The target is a PqqD family protein from Rhodothermales.

Target sequence: MPTTLPPDTPLRRSDRAMHADVNGTAVMLDVEGGQYYGLNEVGTHIWGLLDAPATPAEIAADLPRHFAVEPAEAEAATWAFLADLLDRGMIEPA

Starting nanobody, numbered sequentially along the chain: QVQLQESGGGLVQPGGSLRLSCAASGSHVSYRPMGWYRQAPGKQRELVAAITAVGSTNYADSVKGRFTISRDNAKNTVYLQMNSLKPEDTAVYYCTAANGLLNIQYWGQGTQVTVSS

A model of the two together, with the target as the first chain:
């Protein structure tokens, strides 16, 4: 099992994931597991980027363009977020 | 999945010191904000200290100057150095790891700290 995400592997939303917007942020539902996940503003932005396949590197590079965040913090947040989504089956390699 | 195990709690006299450790395992632990919460009997769990993946720290006012949080990403371990302990610091201390973008927080089982004469 890989311990890190490859930075150049495109990722896409899983068919198992559904979402709804609630006052500008997303709530995700794992259809099979019945679990709800709330995303904050940054998480909602990343989920939006995954409307089409995107790599972890592309996502991490995009965050400083839209949020007041240092690149190293954006990178760390991106990898932790994508790792949790992948572990839960909400995203998959494209 | 992230798993957290605290250690280092115990009984100590007022004015004494303890160092808590939190060994973490799981996916991308070094990228996660981590921290310590505590809960005294009959009280709500409260934040004590937090540290980001890049090392920035934040402390509750009640512990500033006495407690220091640090992390060793090579060992996937977070520490809480507690100095000048007071009876008010008596609580179960919990290690946490977070995903700040996805309202998910992982918790350890807790370690008891008792400050008493």
């Amino acid at each position: 099992m890989p311990t890190t995400l490859p930075p150049d592997t495109p990722l896409r939303r899983s068919d198992r994931a559904m979402h709804a917007d609630v006052n500008g942020t997303a709530v995700m539902l794992d259809v099979e597991g019945g679990q709800y996940y709330g995303l904050n503003e940054v998480g909602t932005h990343i989920w939006g980027l995954l409307d089409a396949p995107a790599t972890p590197a592309e996502i991490a590079a995009d965050l400083p363009r839209h949020f007041a965040v240092e690149p190293a913090e954006a990178e760390a947040a991106t990898w932790a977020f994508l790792a949790d989504l992948l572990d839960r089956g909400m995203i998959e390699p494209a | 999945q992230v798993q957290l195990q605290e250690s280092g709690g115990g009984l100590v006299q007022p004015g004494g010191s303890l160092r808590l450790s939190c060994a973490a395992s799981g996916s991308h632990v070094s990228y996660r904000p981590m921290g310590w919460y505590r809960q005294a009997p009959g009280k709500q769990r409260e934040l004590v200290a937090a540290i980001t993946a890049v090392g920035s720290t934040n402390y509750a006012d009640s512990v500033k100057g006495r407690f220091t949080i640090s992390r060793d990403n090579a060992k996937n371990t977070v520490y809480l150095q507690m100095n000048s302990l007071k009876p008010e610091d008596t609580a179960v201390y919990y290690c946490t790891a977070a995903n700040g973008l996805l309202n998910i927080q992982y918790w350890g089982q807790g370690t008891q700290v008792t400050v008493s004469s």

All structures and binding changes described here are computational predictions, not experimental observations.

The first step makes two substitutions in the binder, S56Y and N99S. S56 in CDR2 has no stable contact, while N99 in CDR3 hydrogen-bonds to the target's D84 and A80 backbone. The variant underperforms the starting design in silico and has no reliable pose. Serine may be too short to bridge both partners, although the tyrosine could also contribute.

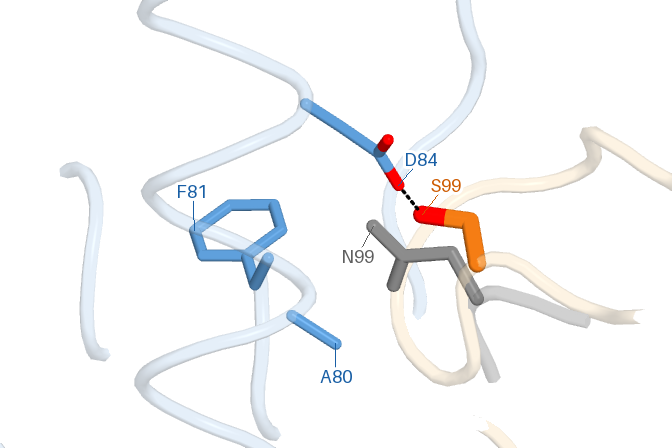
N99S beside target A80, F81 and D84, with the old side chain gray, the new one orange and target residues blue. These views use one predicted model apiece and draw its polar contacts as dashes; the text counts only contacts that most of the models share.

Step 2 pairs H28V with I104D. H28 in CDR1 rests against target T4, L5, W79 and A83 and bonds to the L5 backbone; I104 in CDR3 lies against target Y37 and R88. The modelled interface deteriorates sharply, and no pose is well defined. Aspartate might complement R88, but it gives up a nonpolar surface and brings negative charge towards target D84.

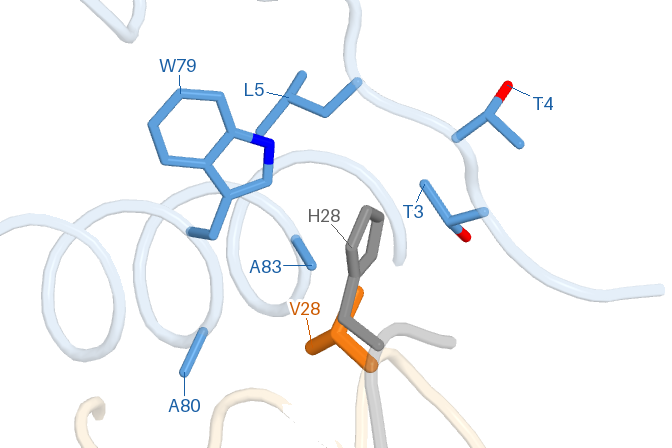
H28V with target T4, L5, W79 and A83.

S27Q, G100A and L102F follow. S27 grazes target A83 and D87, the G100 backbone bonds to target N40, and L102 nestles among target Y37, L39, F81 and L85. The modelled interaction gets much weaker. The binding mode is uncertain, but a rigid phenyl ring may fit poorly in the space that leucine fills.

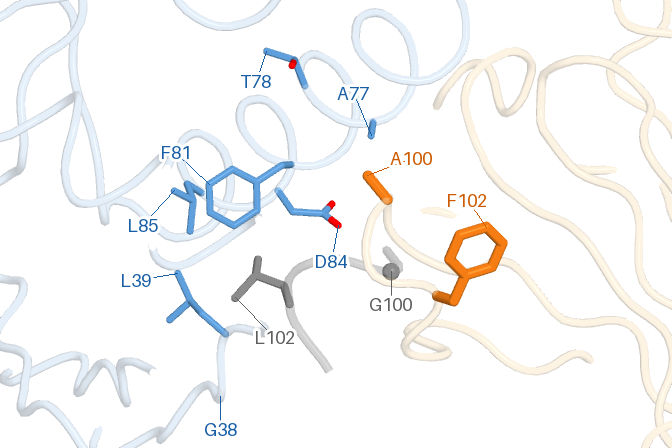
L102F and G100A, overlaid on the parent's pose, near target L39, A77, F81 and L85.

Step 4 combines H28S, S56T and Y106D. H28 covers the patch around target W79, S56 has no regular partner, and Y106 in CDR3 hydrogen-bonds to target D84 and R88. This variant underperforms in silico, with no dependable placement. An aspartate at 106 probably cannot reach as tyrosine does and may be repelled by D84.

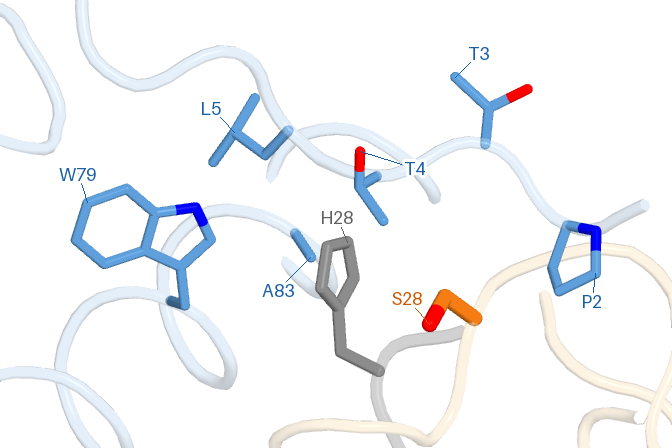
H28S with target T4, L5, W79 and A83.

N99D, L102W and I104F together alter the residues facing target A80 and D84, the hydrophobic cluster around F81, and Y37 and R88, respectively. The modelled interface deteriorates and its geometry is unresolved. Plausibly, D99 sets one carboxylate against another at target D84, while the two larger rings crowd the site.

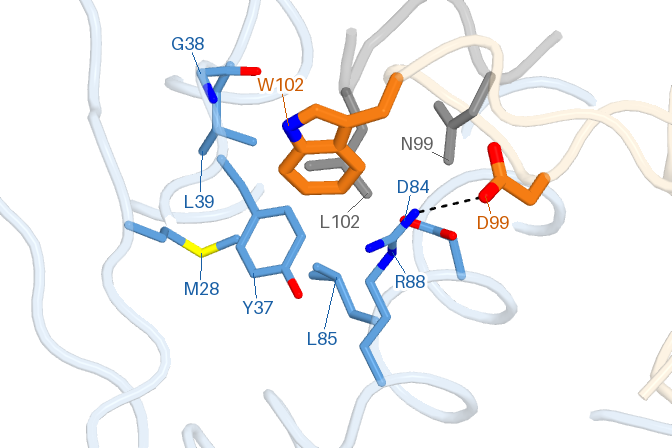
L102W and N99D near target Y37, L39, D84 and L85.

Step 6 introduces Y31D and N103L. Y31 in CDR1 leans on target A76 and W79, and N103 in CDR3 pairs backbone to backbone with target G38. In silico, the variant underperforms by a wide margin and yields no trustworthy pose. Leucine could in principle keep the backbone bond, so a charge replacing the ring on a nonpolar patch is the easier explanation.

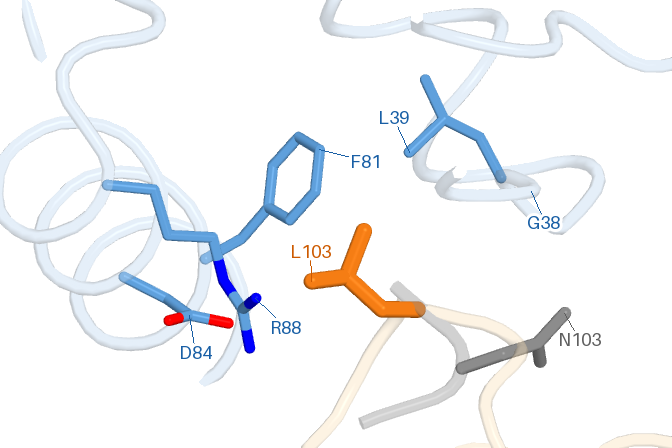
N103L with target G38, L39 and F81.

Next come H28L, at the target's W79 patch, and L101S. L101 in CDR3 pairs its backbone with target N40 and fits its side chain among N40, V42, G43, A77 and F81. The modelled interaction gets weaker, with no settled pose. Small, polar serine would presumably leave that largely hydrophobic pocket underfilled.

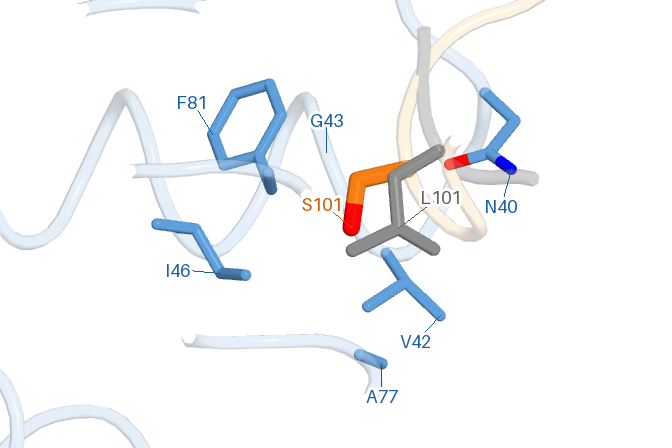
L101S with target N40, V42, G43, A77 and F81.

Step 8 brings S56D and G100P, changing a residue without a steady partner and one whose backbone bonds to target N40. The modelled interface improves greatly, and this variant becomes the parent sequence. P100 keeps the bond and adds packing on target A77, while D56 still has no lasting contact. Proline may help through that packing or by stiffening the loop, though its effect is not separated from that of D56.

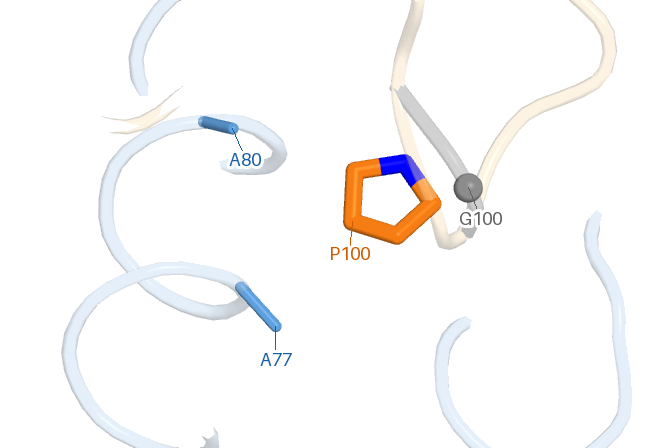
G100P with target A77 and A80.

N99T and L101W then change the bridge between target A80 and D84 and the leucine in the V42 pocket. The variant greatly underperforms the parent sequence in silico. T99 bonds to and rests on D84 but loses A80, and W101 reaches further, to target I46, L63 and T78. Binder L102 gains contact with target L85, but P100 loses its N40 bond and D56 lies near the like-charged target E73. The bulky indole may displace the loop, trading hydrogen bonding for extra packing.

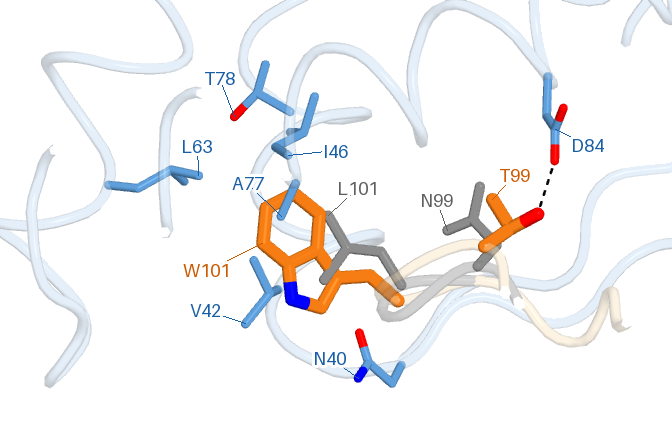
L101W and N99T with target V42, I46, L63, T78 and D84.

Step 10 makes H28I and P100Y. In the parent sequence, H28 contacts target T4, W79 and A83, and P100 contacts target N40 and A77. The modelled interaction gets stronger, so both substitutions are carried forward. I28 only brushes target T3 and T4, and Y100 retains just the N40 backbone bond. Binder R32, N99 and L102 gain packing on target A80, D84 and Y37, respectively, while N103 loses its backbone pairing and packing with target G38, and I104 leaves target R88. These mixed shifts do not clearly explain the gain, but they suggest that neither histidine nor proline is essential.

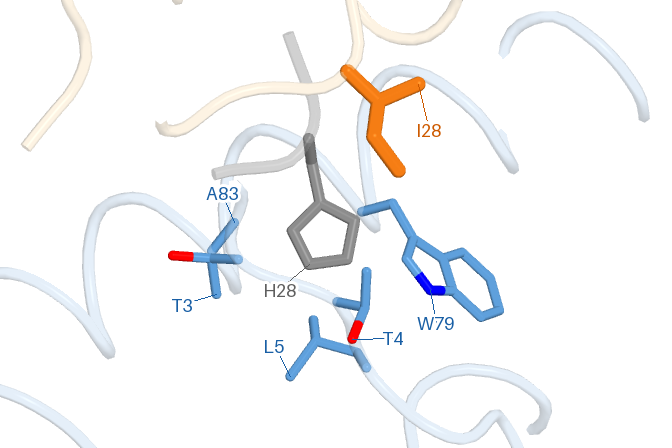
H28I with target T3, T4, W79 and A83.

S27V and I28N alter two CDR1 residues that lightly touch the target's N-terminus, at P2 and at T3 and T4. The modelled interface deteriorates markedly. V27 has no consistent contact, and N28 skims target M1 and T3. Binder Y31 loses packing on target A76, as does I104 on target D84. A shift in CDR1 is possible, but these modest changes hardly account for so large an effect.

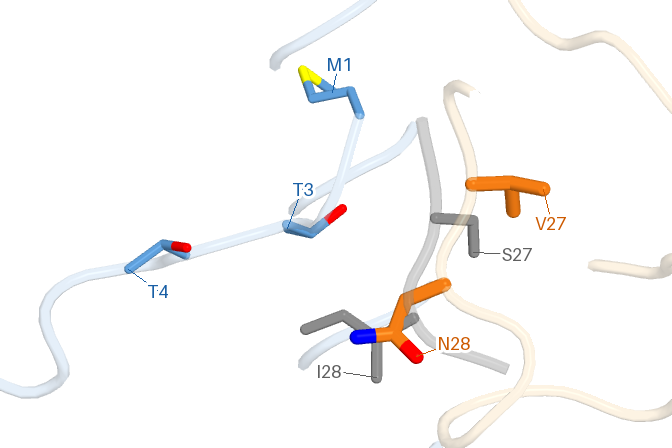
I28N and S27V near target M1, T3 and T4.

Step 12 combines R32Y, L102E and Y106D. R32 in CDR1 lies on target A80 and forms a salt bridge with D84, L102 fills the cluster around target F81, and Y106 bonds to target D84 and R88. The modelled interaction gets far weaker, and no credible pose emerges. Burying glutamate among hydrophobic residues is a likely cost, as is adding two acids near D84.

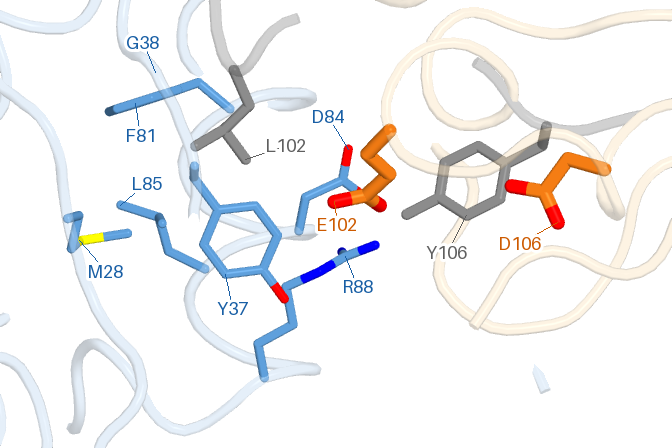
L102E and Y106D, overlaid on the parent's pose, near target Y37, F81, D84 and R88.

G26I, A53L and Y100F come next. G26 in CDR1 grazes target P2 and T3, A53 in CDR2 grazes target A76, and Y100 bonds through its backbone to target N40. The variant underperforms heavily in silico, with its placement uncertain. Phenylalanine removes a hydroxyl with no identified partner, so enlarging the two small residues may matter more, though the contacts cannot decide this.

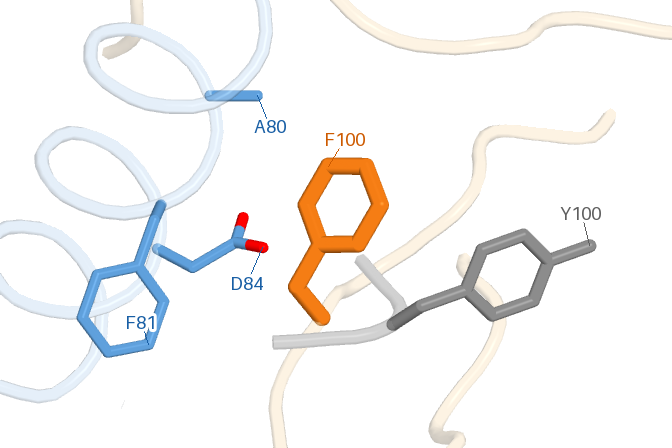
Y100F with target A80, F81 and D84.

Step 14 makes I28N, Y31W and R32Y, all in CDR1. I28 brushes target T3 and T4, Y31 rests on target A76 and W79, and R32 engages target A80 and D84. The variant outperforms the parent sequence in silico and replaces it. N28 only grazes T3, but W31 spreads over T4, W79, A80 and A83, and Y32 packs against A80 and D84, exchanging the salt bridge for a hydrogen bond. Binder N99 and I104 lose packing on D84. Broader aromatic coverage of this helix probably helps, though no substitution is isolated. I28N and R32Y each appeared earlier in a poorer variant, which shows how little a combined result says about one member.

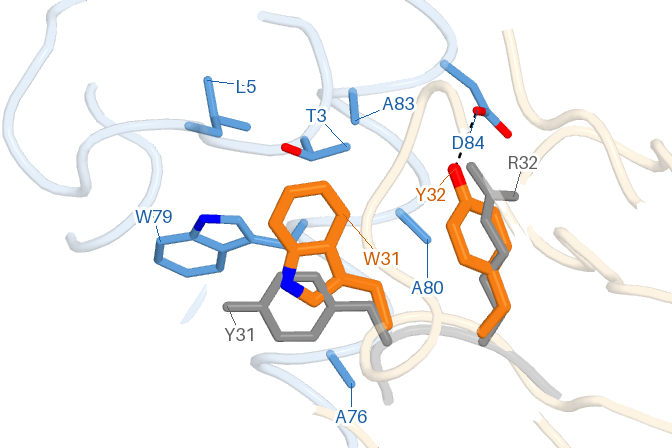
Y31W and R32Y with target W79, A80, A83 and D84.

L101Y and L102K replace the two leucines that flank target F81, one towards V42 and the other towards L85. The modelled interface deteriorates severely, leaving no reliable pose. Tyrosine may be too large for the first site, and lysine would carry a charge into the second.

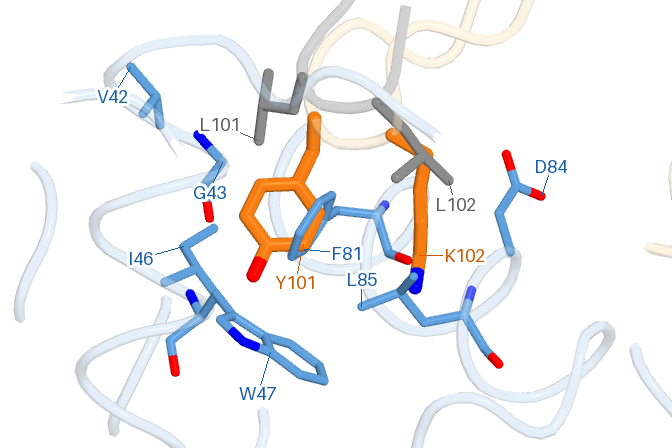
L101Y and L102K, overlaid on the parent's pose, near target V42, I46, F81 and L85.

Step 16 changes the same leucines through L101W and L102F and adds Y106D, at the tyrosine bonded to target D84 and R88. Again the modelled interaction gets much weaker, with the pose undetermined. Both rings are hydrophobic, which hints that shape matters too, although Y106D confounds the comparison.

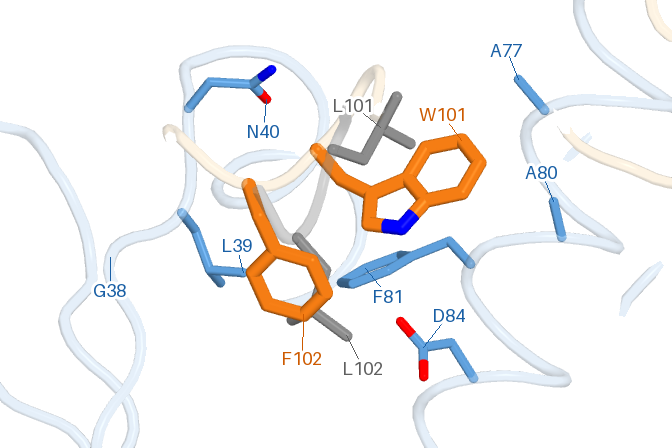
L101W and L102F near target L39, N40, A77 and F81.

L101Q and N103I alter the leucine in the target's V42 pocket and an asparagine now hydrogen-bonded to the backbone of target G38. The variant underperforms substantially in silico and cannot be placed with confidence. Glutamine would put a polar amide in a mostly nonpolar pocket, and isoleucine has no side-chain group able to bond to G38.

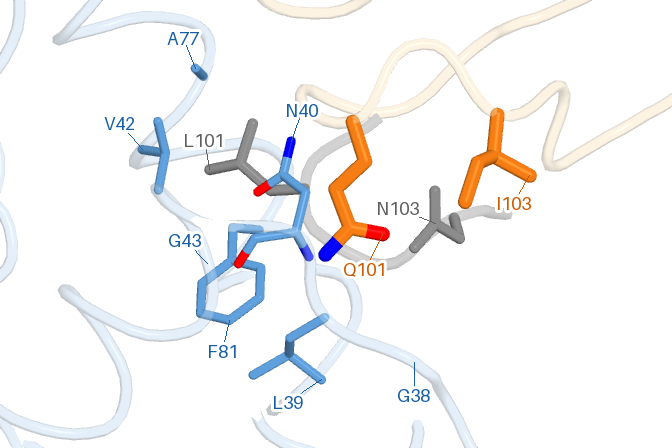
L101Q and N103I, overlaid on the parent's pose, near target G38, N40, V42 and F81.

The best design overall comes from step 14 and differs from the start by H28N, Y31W, R32Y, S56D and G100Y. It greatly outperforms the start in silico, and its interface is predicted with confidence.

Final sequence: QVQLQESGGGLVQPGGSLRLSCAASGSNVSWYPMGWYRQAPGKQRELVAAITAVGDTNYADSVKGRFTISRDNAKNTVYLQMNSLKPEDTAVYYCTAANYLLNIQYWGQGTQVTVSS

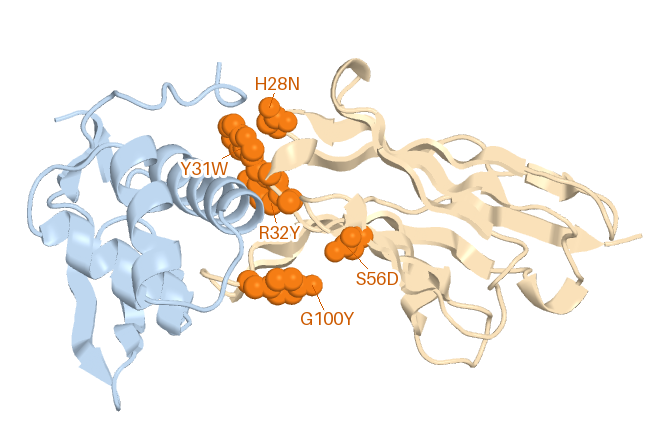
The final complex, with the target pale blue, the binder pale orange and side chains that differ from the start as orange spheres.

The predictions favor a binder that places leucines at 101 and 102 on either side of target F81, with the backbone at 100 and 101 bonded to target N40. Every variant changing either leucine fares worse, whether the replacement is polar, charged or aromatic, though always alongside other substitutions. Target D84 is best met by hydrogen-bond donors at binder Y32, N99 and Y106, with N99 also reaching the target's A80 backbone and Y106 its R88. A broad aromatic at 31 suits the surface around target W79. Binder N103 and I104 add a hydrogen bond to target G38 and nonpolar contact with Y37, while V54 rests on target A72 and E73 and Q1 meets D87 and R88. Positions 28 and 100 accept varied side chains, depending on context. The models argue against acids near target D84, charges on the hydrophobic patches, and bulkier rings in place of the two leucines.